# Fitting a minibinder to holo-[acyl-carrier-protein] synthase

How does a small helical protein grip a surface that mixes charge with grease? This site on holo-[acyl-carrier-protein] synthase from Pseudomonadota sets arginines and glutamates among nonpolar side chains, and a binder must accommodate both. Nothing here is measured: every structure and binding effect is a model's prediction.

Target: MIYAIGHDIVENRRIEHMLSRYGNRSLSRILTPLELELLEKRSDKIKFVAKRFAAKEAFAKACGTGLREPVLLSNISILNDELGKPFFKLAKILDEWLLTRGILRCHLSLSDERSLSSAIVIFES

Starting binder, 74 residues: QTFAEKARSIIEELKENAKTLSDEEQIEMFDEGADLLEKFEKAVRENGSRSEEDEEELDELLIMLLIAYLQLSR

Structure prediction before any mutation:
């Protein structure tokens, strides 16, 4: 059963502007250490960051809380499987919090265009 | 009004006025907030001691500014 849905869109140029102003300092606030390792391997760093921010915002919308404890940027990683499919890896405290709310599965889809990146999150109970 | 308080004001204005601000105005406000946080950081360092509370506040304000600037939908 669908428990909730979250959707978010991010302008790629805002990520570019943020990086030009703050560089690595801003990256460490948005991305987890695991995601920073993945970023090093990517040619299009702007879209990588934009999609992850969109995914974390969409996640927070599906939770209904916004980005606040335990739904924090630092507790949410977006990784890729062997086929390149994105999925969530969550801190233990956030996994447990979702389970107490009856949320059993999290689905993620990412898209991007020249100017925009987007994410859709679906929670199943 | 401290640099930290001024930065909070910028962050709140970005969040509340996102629908009425032009893209250029939002960029300018982000840059203004960033400049205030740089001044706050300098003030913390020039104090000659490390305040854990000031470092935490700086970190929180930076995260809040980034989120406020990057959000498009409400």
């Amino acid at each position: 059963m669908i428990y909730a849905i979250g959707h978010d869109i991010v302008e790629n140029r805002r990520i570019e502007h943020m990086l030009s102003r703050y560089g690595n300092r801003s990256l460490s606030r948005i991305l987890t250490p695991l995601e920073l390792e993945l970023l090093e391997k990517r040619s299009d760093k702007i879209k990588f960051v934009a999609k992850r921010f969109a995914a974390k915002e969409a996640f927070a919308k599906a939770c209904g809380t916004g980005l606040r404890e335990p739904v924090l940027l630092s507790n949410i990683s977006i990784l890729n499987d062997e086929l390149g499919k994105p999925f969530f890896k969550l801190a233990k405290i956030l996994d447990e919090w979702l389970l107490t709310r009856g949320i059993l599965r999290c689905h993620l889809s990412l898209s991007d265009e020249r100017s925009l990146s987007s994410a859709i999150v679906i929670f199943e109970s | 009004q401290t640099f930290a308080e001024k930065a909070r004001s910028i962050i709140e204005e970005l969040k509340e006025n996102a629908k009425t601000l032009s893209d250029e105005e939002q960029i300018e406000m982000f840059d203004e907030g960033a400049d205030l946080l740089e001044k706050f950081e300098k003030a913390v360092r020039e104090n000659g001691s490390r305040s854990e509370e000031d470092e935490e506040e700086l970190d929180e304000l930076l995260i809040m500014l980034l989120i406020a600037y990057l959000q498009l939908s409400r």

Each variant is made from, and compared with, the best design so far, called the template. Swaps are always in the binder.

## Where helices 2 and 3 meet the target

Problem: Binder D31 hydrogen-bonds to target H17, and binder L70 packs against target R14, I15 and F53. Would D31L with L70N compromise the hold?

Solution: Yes, the predicted hold is far weaker, and no reliable bound arrangement emerges. Removing a hydrogen bond and putting an amide on a greasy patch could each hurt.

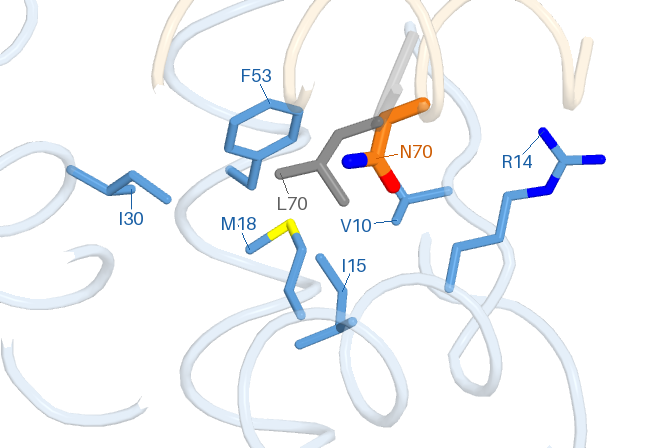
L70N near target R14, I15 and F53, with the old side chain gray, the new orange and target residues blue. Dashes in these pictures mark polar contacts in a single prediction; the description keeps to bonds found in a majority of the models.

Problem: Binder E41 forms a salt bridge with target R25. What does E41Y do to the interaction?

Solution: It is predicted to loosen. Tyrosine only grazes R25, so the lost charge pairing probably goes uncompensated.

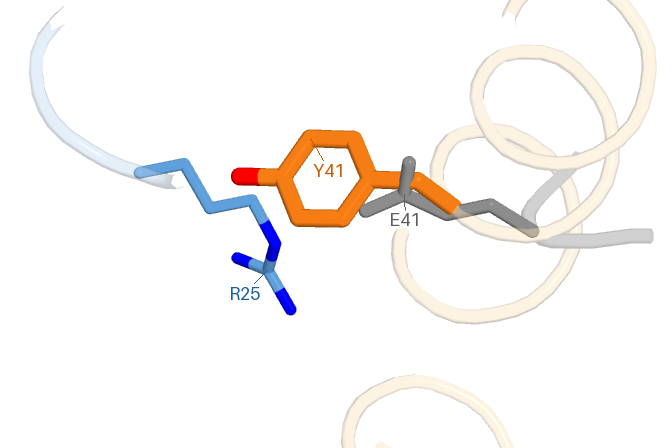
E41Y beside target R25.

Problem: Binder D35 pairs with target R21, while binder Q71 packs against and hydrogen-bonds to target E57. Do D35Y and Q71H push affinity up or down?

Solution: Down, by prediction. Y35 scarcely reaches R21, and H71 meets E57 without the hydrogen bond. Either loss could be responsible.

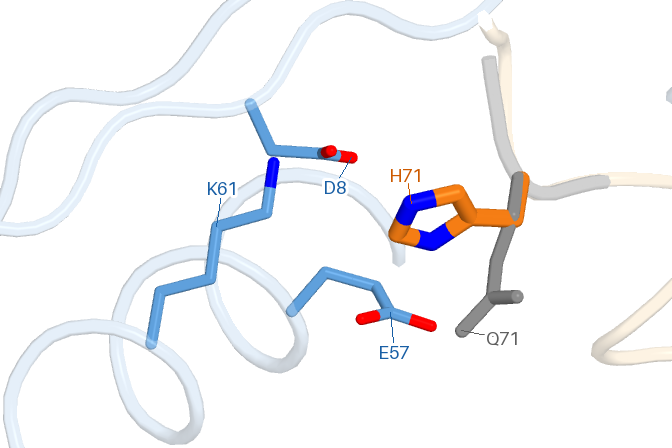
Q71H with target D8, E57 and K61.

Problem: Return to binder L70, against target R14, I15 and F53. Does L70Q alone strengthen binding?

Solution: No, modelled binding weakens. Glutamine touches the same residues while contacts shift elsewhere. Its amide likely gives up water for little return against isoleucine and phenylalanine.

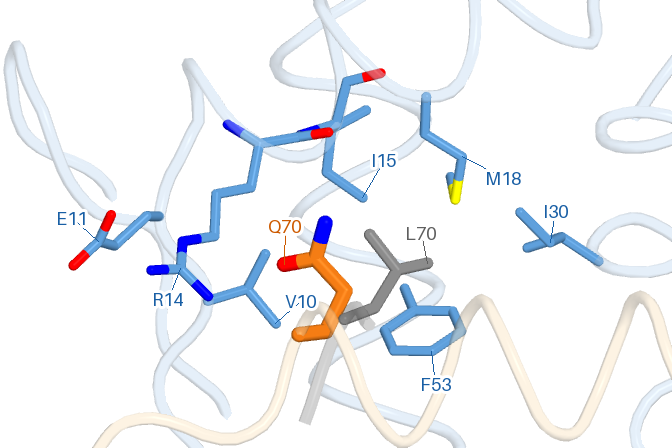
L70Q among target R14, I15, M18 and F53.

## Beside target Y22

Problem: Binder A34 rests on target R21 and Y22. Would A34Y compromise the hold?

Solution: Unlikely; the predicted hold is similar. Tyrosine keeps only Y22. Binder D31 gains a hydrogen bond to Y22 while binder E38 loses its bridge to R21, so gains and losses may cancel.

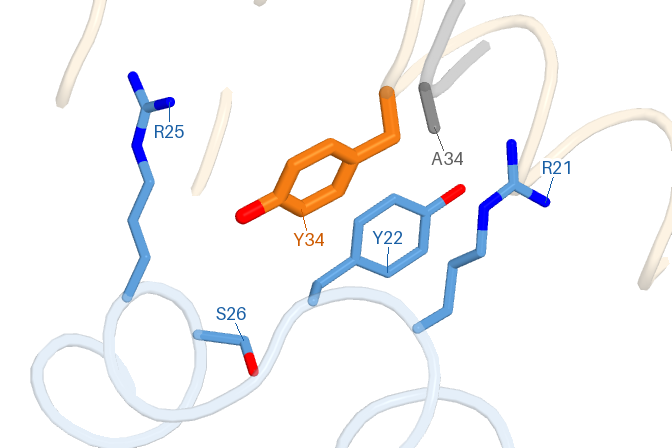
A34Y near target R21 and Y22.

Problem: Binder L37 merely brushes target Y22. What does L37I do?

Solution: Nothing notable is predicted. Isoleucine is just as marginal a contact, so its different branching probably matters little.

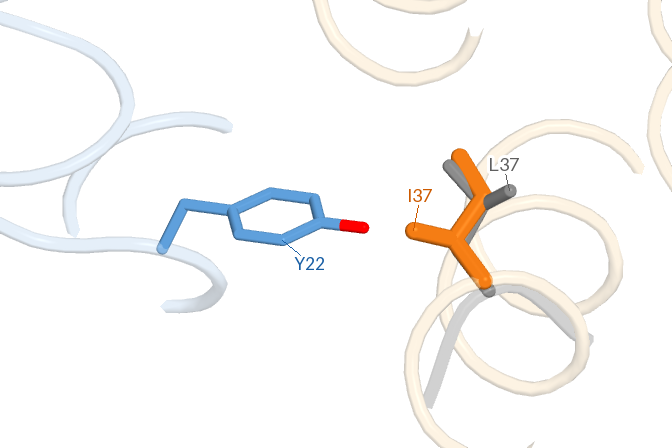
L37I beside target Y22.

## Around target R14 and E57

Problem: Binder Y69 packs against target R14 and H17, with a backbone hydrogen bond to R14. Which way does Y69L move affinity?

Solution: Up, in the model, and this variant becomes the template. Leucine keeps both R14 contacts and trades H17 for target M18. Binder F30 leaves M18, and binder L66 gains target Y22. A compact aliphatic side chain may nest better against methionine.

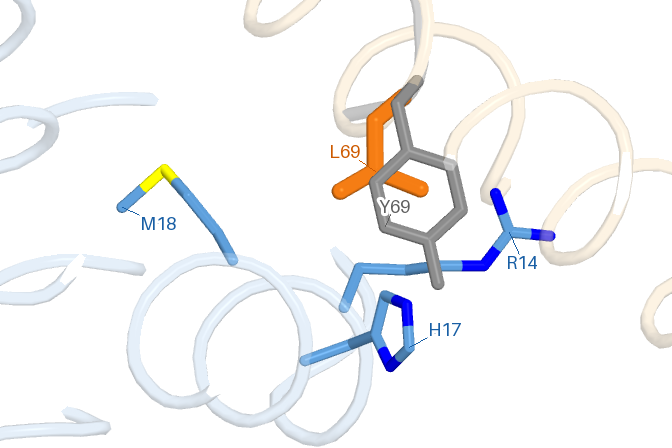
Y69L with target R14, H17 and M18.

Problem: Binder L70 sits on target R14, I15 and F53; binder R74 bridges target D8 and E57, near the like charge of K61. Do L70I and R74Q strengthen binding?

Solution: No, predicted binding falls sharply. I70 keeps I15 and F53 but exchanges R14 for target V10 and M18, while Q74 loses both bridges. Binder L66 also leaves target I30. Isoleucine's branching near the backbone may fit poorly, but the lost charge could contribute too.

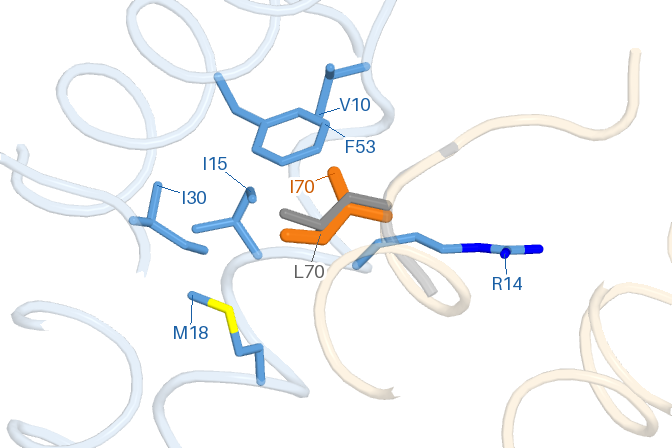
L70I among target V10, I15, M18 and F53.

Problem: Binder D23 bridges target R13 and R14 but lies near the negative target E11; binder E38 bridges target R21. Would D23T with E38D compromise the hold?

Solution: Unlikely; the predicted hold tightens, and both swaps enter the template. T23 packs against R13 and hydrogen-bonds to R14, and D38 retains the R21 bridge. Binder E24 now pairs with R13, and binder L70 reaches target M18. Relieving repulsion from E11 may help, though neither swap is tested alone.

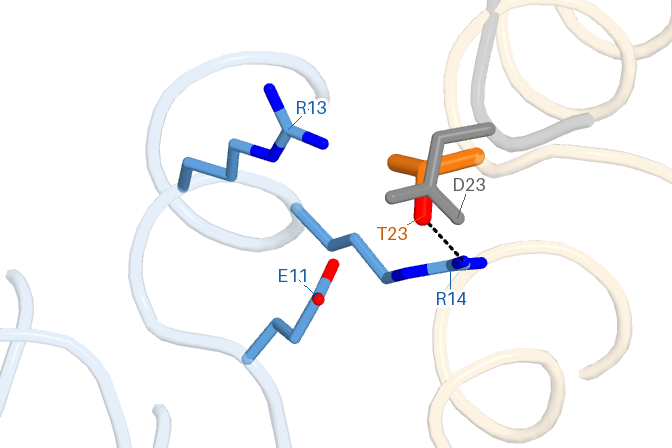
D23T with target E11, R13 and R14.

Problem: Binder I63 leans on target R29; binder Q71 touches target F53 and hydrogen-bonds to target E57. What do I63T and Q71R do?

Solution: The modelled interaction holds steady. T63 hydrogen-bonds to R29, while R71 bridges E57 and adds a backbone hydrogen bond to target R14. The new bonds may only repay the cost of shedding water.

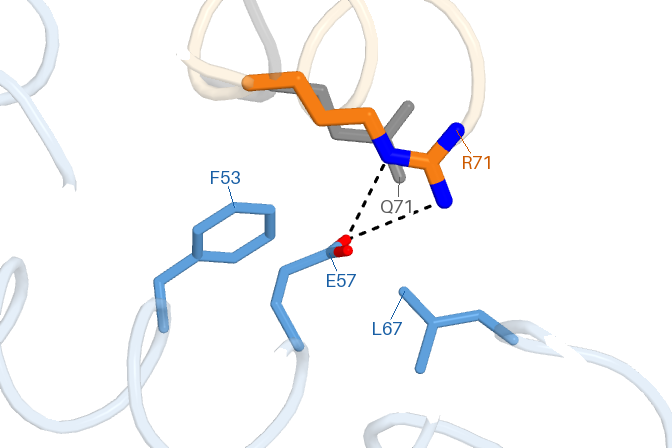
Q71R with target F53, E57 and L67.

## Along helix 2

Problem: Binder A34 contacts target R21 and Y22, with a backbone hydrogen bond to R21. Does A34S push affinity up or down?

Solution: Neither, the prediction suggests. Serine retains these contacts and hydrogen-bonds to Y22, perhaps just replacing a bond to water.

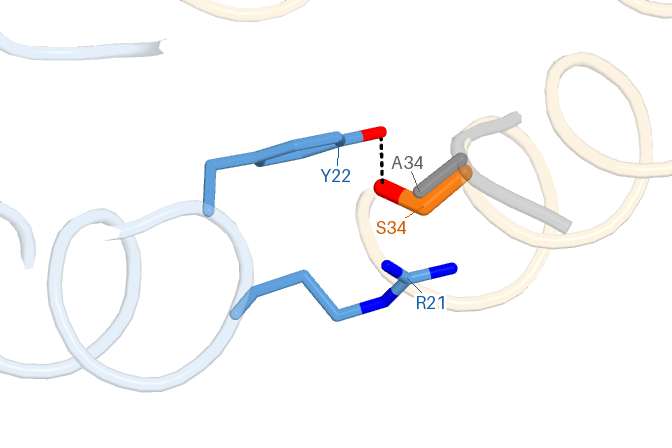
A34S beside target R21 and Y22.

Problem: Binder K39 has no lasting contact with the target. Does K39A strengthen binding?

Solution: No, predicted binding stays about the same, presumably because alanine is also out of reach.

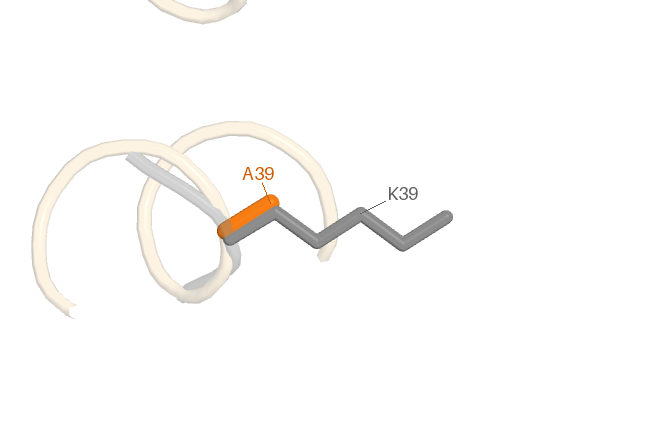
K39A, with no target residue near enough to draw.

Problem: Binder I27 packs against target H17, while binder E46 has no regular partner. Would I27M with E46D compromise the hold?

Solution: Unlikely; the computed hold is similar. M27 extends to target R13 and R14, and D46 remains unengaged. Touching flexible arginines may be worth little.

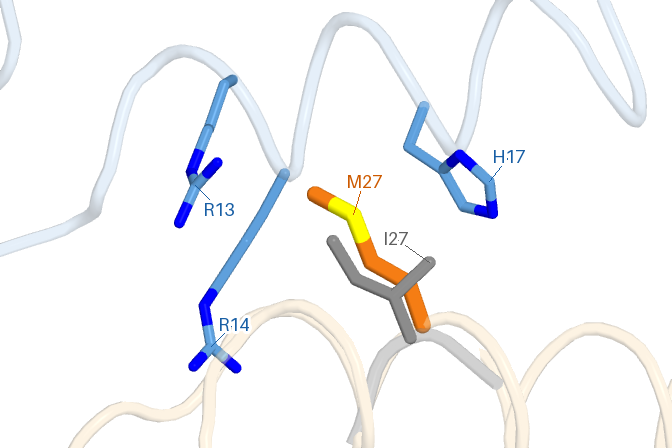
I27M with target R13, R14 and H17.

## Helix 3 and the surrounding positions

Problem: Binder L66 nestles among target M18, Y22, S26, R29 and I30. What does L66N do?

Solution: It loosens the predicted interaction. Asparagine hydrogen-bonds to S26 but otherwise packs only against M18. That bond probably cannot replace leucine's broad nonpolar contact.

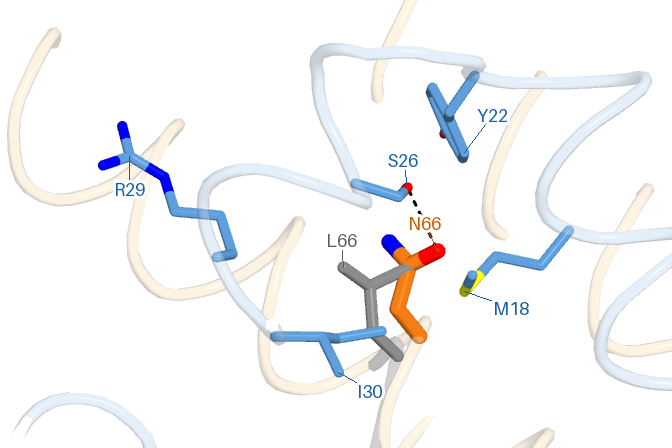
L66N among target M18, Y22, S26, R29 and I30.

Problem: Binder Q26 hydrogen-bonds to target R14, and in this template binder R74 only skims target K61. Which way do Q26L and R74Q move affinity?

Solution: Neither way, by prediction. L26 hardly meets R14, and Q74 has no stable contact. This casts suspicion on L70I in the earlier pair, although R74 had salt bridges to lose then.

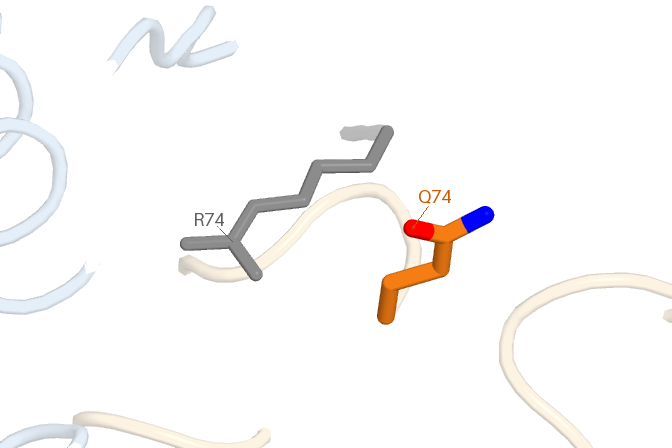
R74Q, with the old binder laid onto the new pose and no target residue near enough to draw.

Problem: Binder E13, in helix 1, makes no persistent target contact. Does E13Y strengthen binding?

Solution: No, modelled binding is essentially unchanged. Tyrosine finds no partner either, which likely explains it.

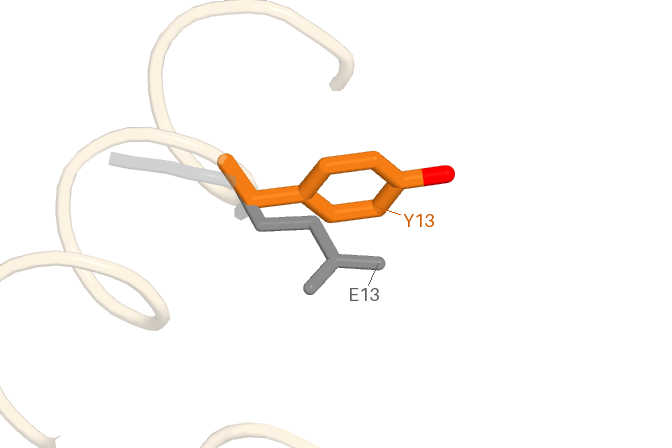
E13Y, with no target residue near enough to draw.

Problem: Binder I63 still lies against target R29. Would I63T alone compromise the hold?

Solution: Unlikely; the predicted hold persists. This time threonine barely reaches R29, while binder Q71 and L72 gain contacts with target R14. Packing at 63 seems dispensable.

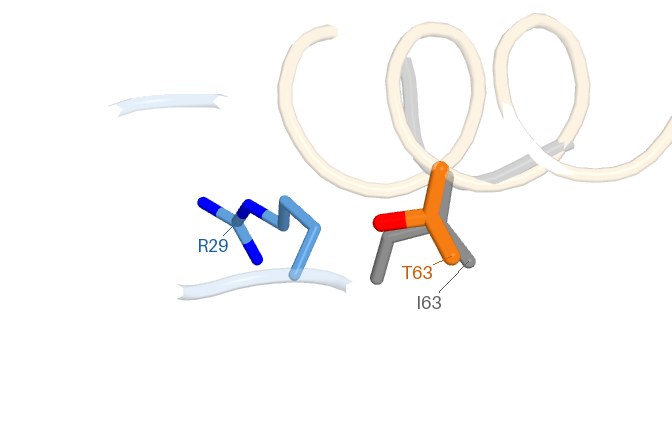
I63T beside target R29.

Problem: Binder I27 rests on target H17. What does I27M do by itself?

Solution: Nothing notable is predicted. Methionine again adds target R13 and R14, suggesting that wider contact here brings no net benefit.

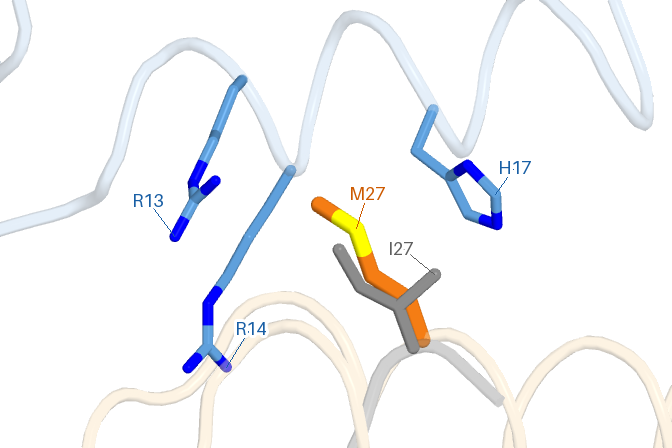
I27M alone, with target R13, R14 and H17.

Problem: Binder Q71 packs against target F53 and E57, hydrogen-bonding to the latter. Does Q71R alone push affinity up or down?

Solution: Neither, in the model. Arginine bridges E57 and gains the backbone bond to target R14, but leaves F53. Either polar partner for E57 appears adequate.

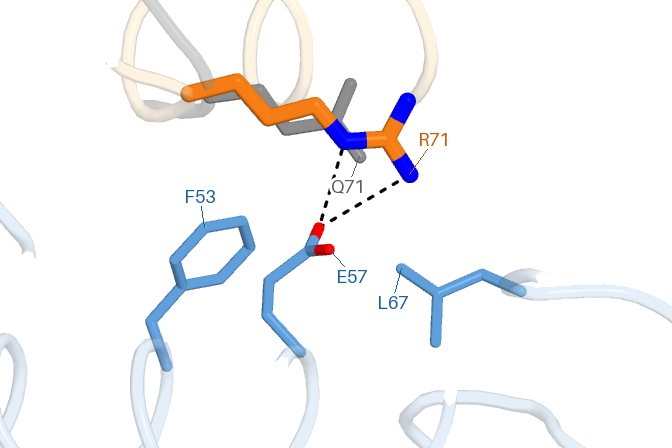
Q71R alone, with target F53, E57 and L67.

## What the target asks of a binder

The best design carries Y69L, D23T and E38D. It is predicted to bind better than the start, with a confidently modelled interface.

Final binder: QTFAEKARSIIEELKENAKTLSTEEQIEMFDEGADLLDKFEKAVRENGSRSEEDEEELDELLIMLLIALLQLSR

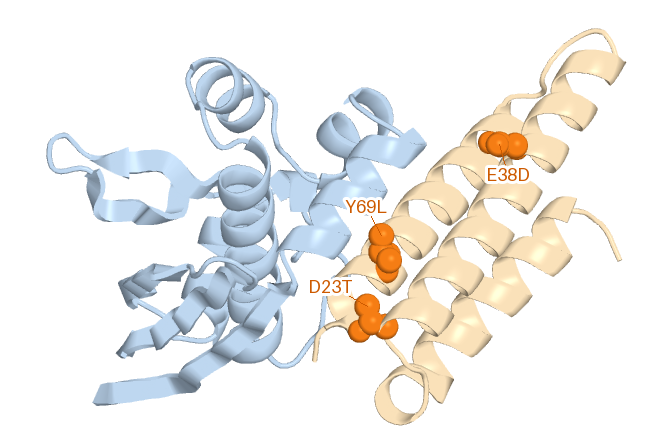
The final complex, target pale blue and binder pale orange, with side chains that differ from the start as orange spheres.

The predictions favor a leucine core on binder helix 3: L66 against target M18, Y22 and I30, L69 against R14 and M18, and L70 against I15 and F53. Avoid amides at 66 and 70, and treat isoleucine at 70 with caution.

Around that core, they favor acids facing target arginines. The clearest case is binder E41 with R25, where tyrosine does worse. Binder D35 and D38 also pair with R21, E24 with R13, and D59 with R29, though their separate worth is unproven. Neutral threonine at 23, near target E11, is favored in combination with D38. Glutamine or arginine at 71 suits target E57.

Binder positions 13, 27, 34, 37, 39 and 63 tolerate the swaps tried without predicted gain, so extra contacts there are no substitute for a well-fitted nonpolar core and matched charges around it.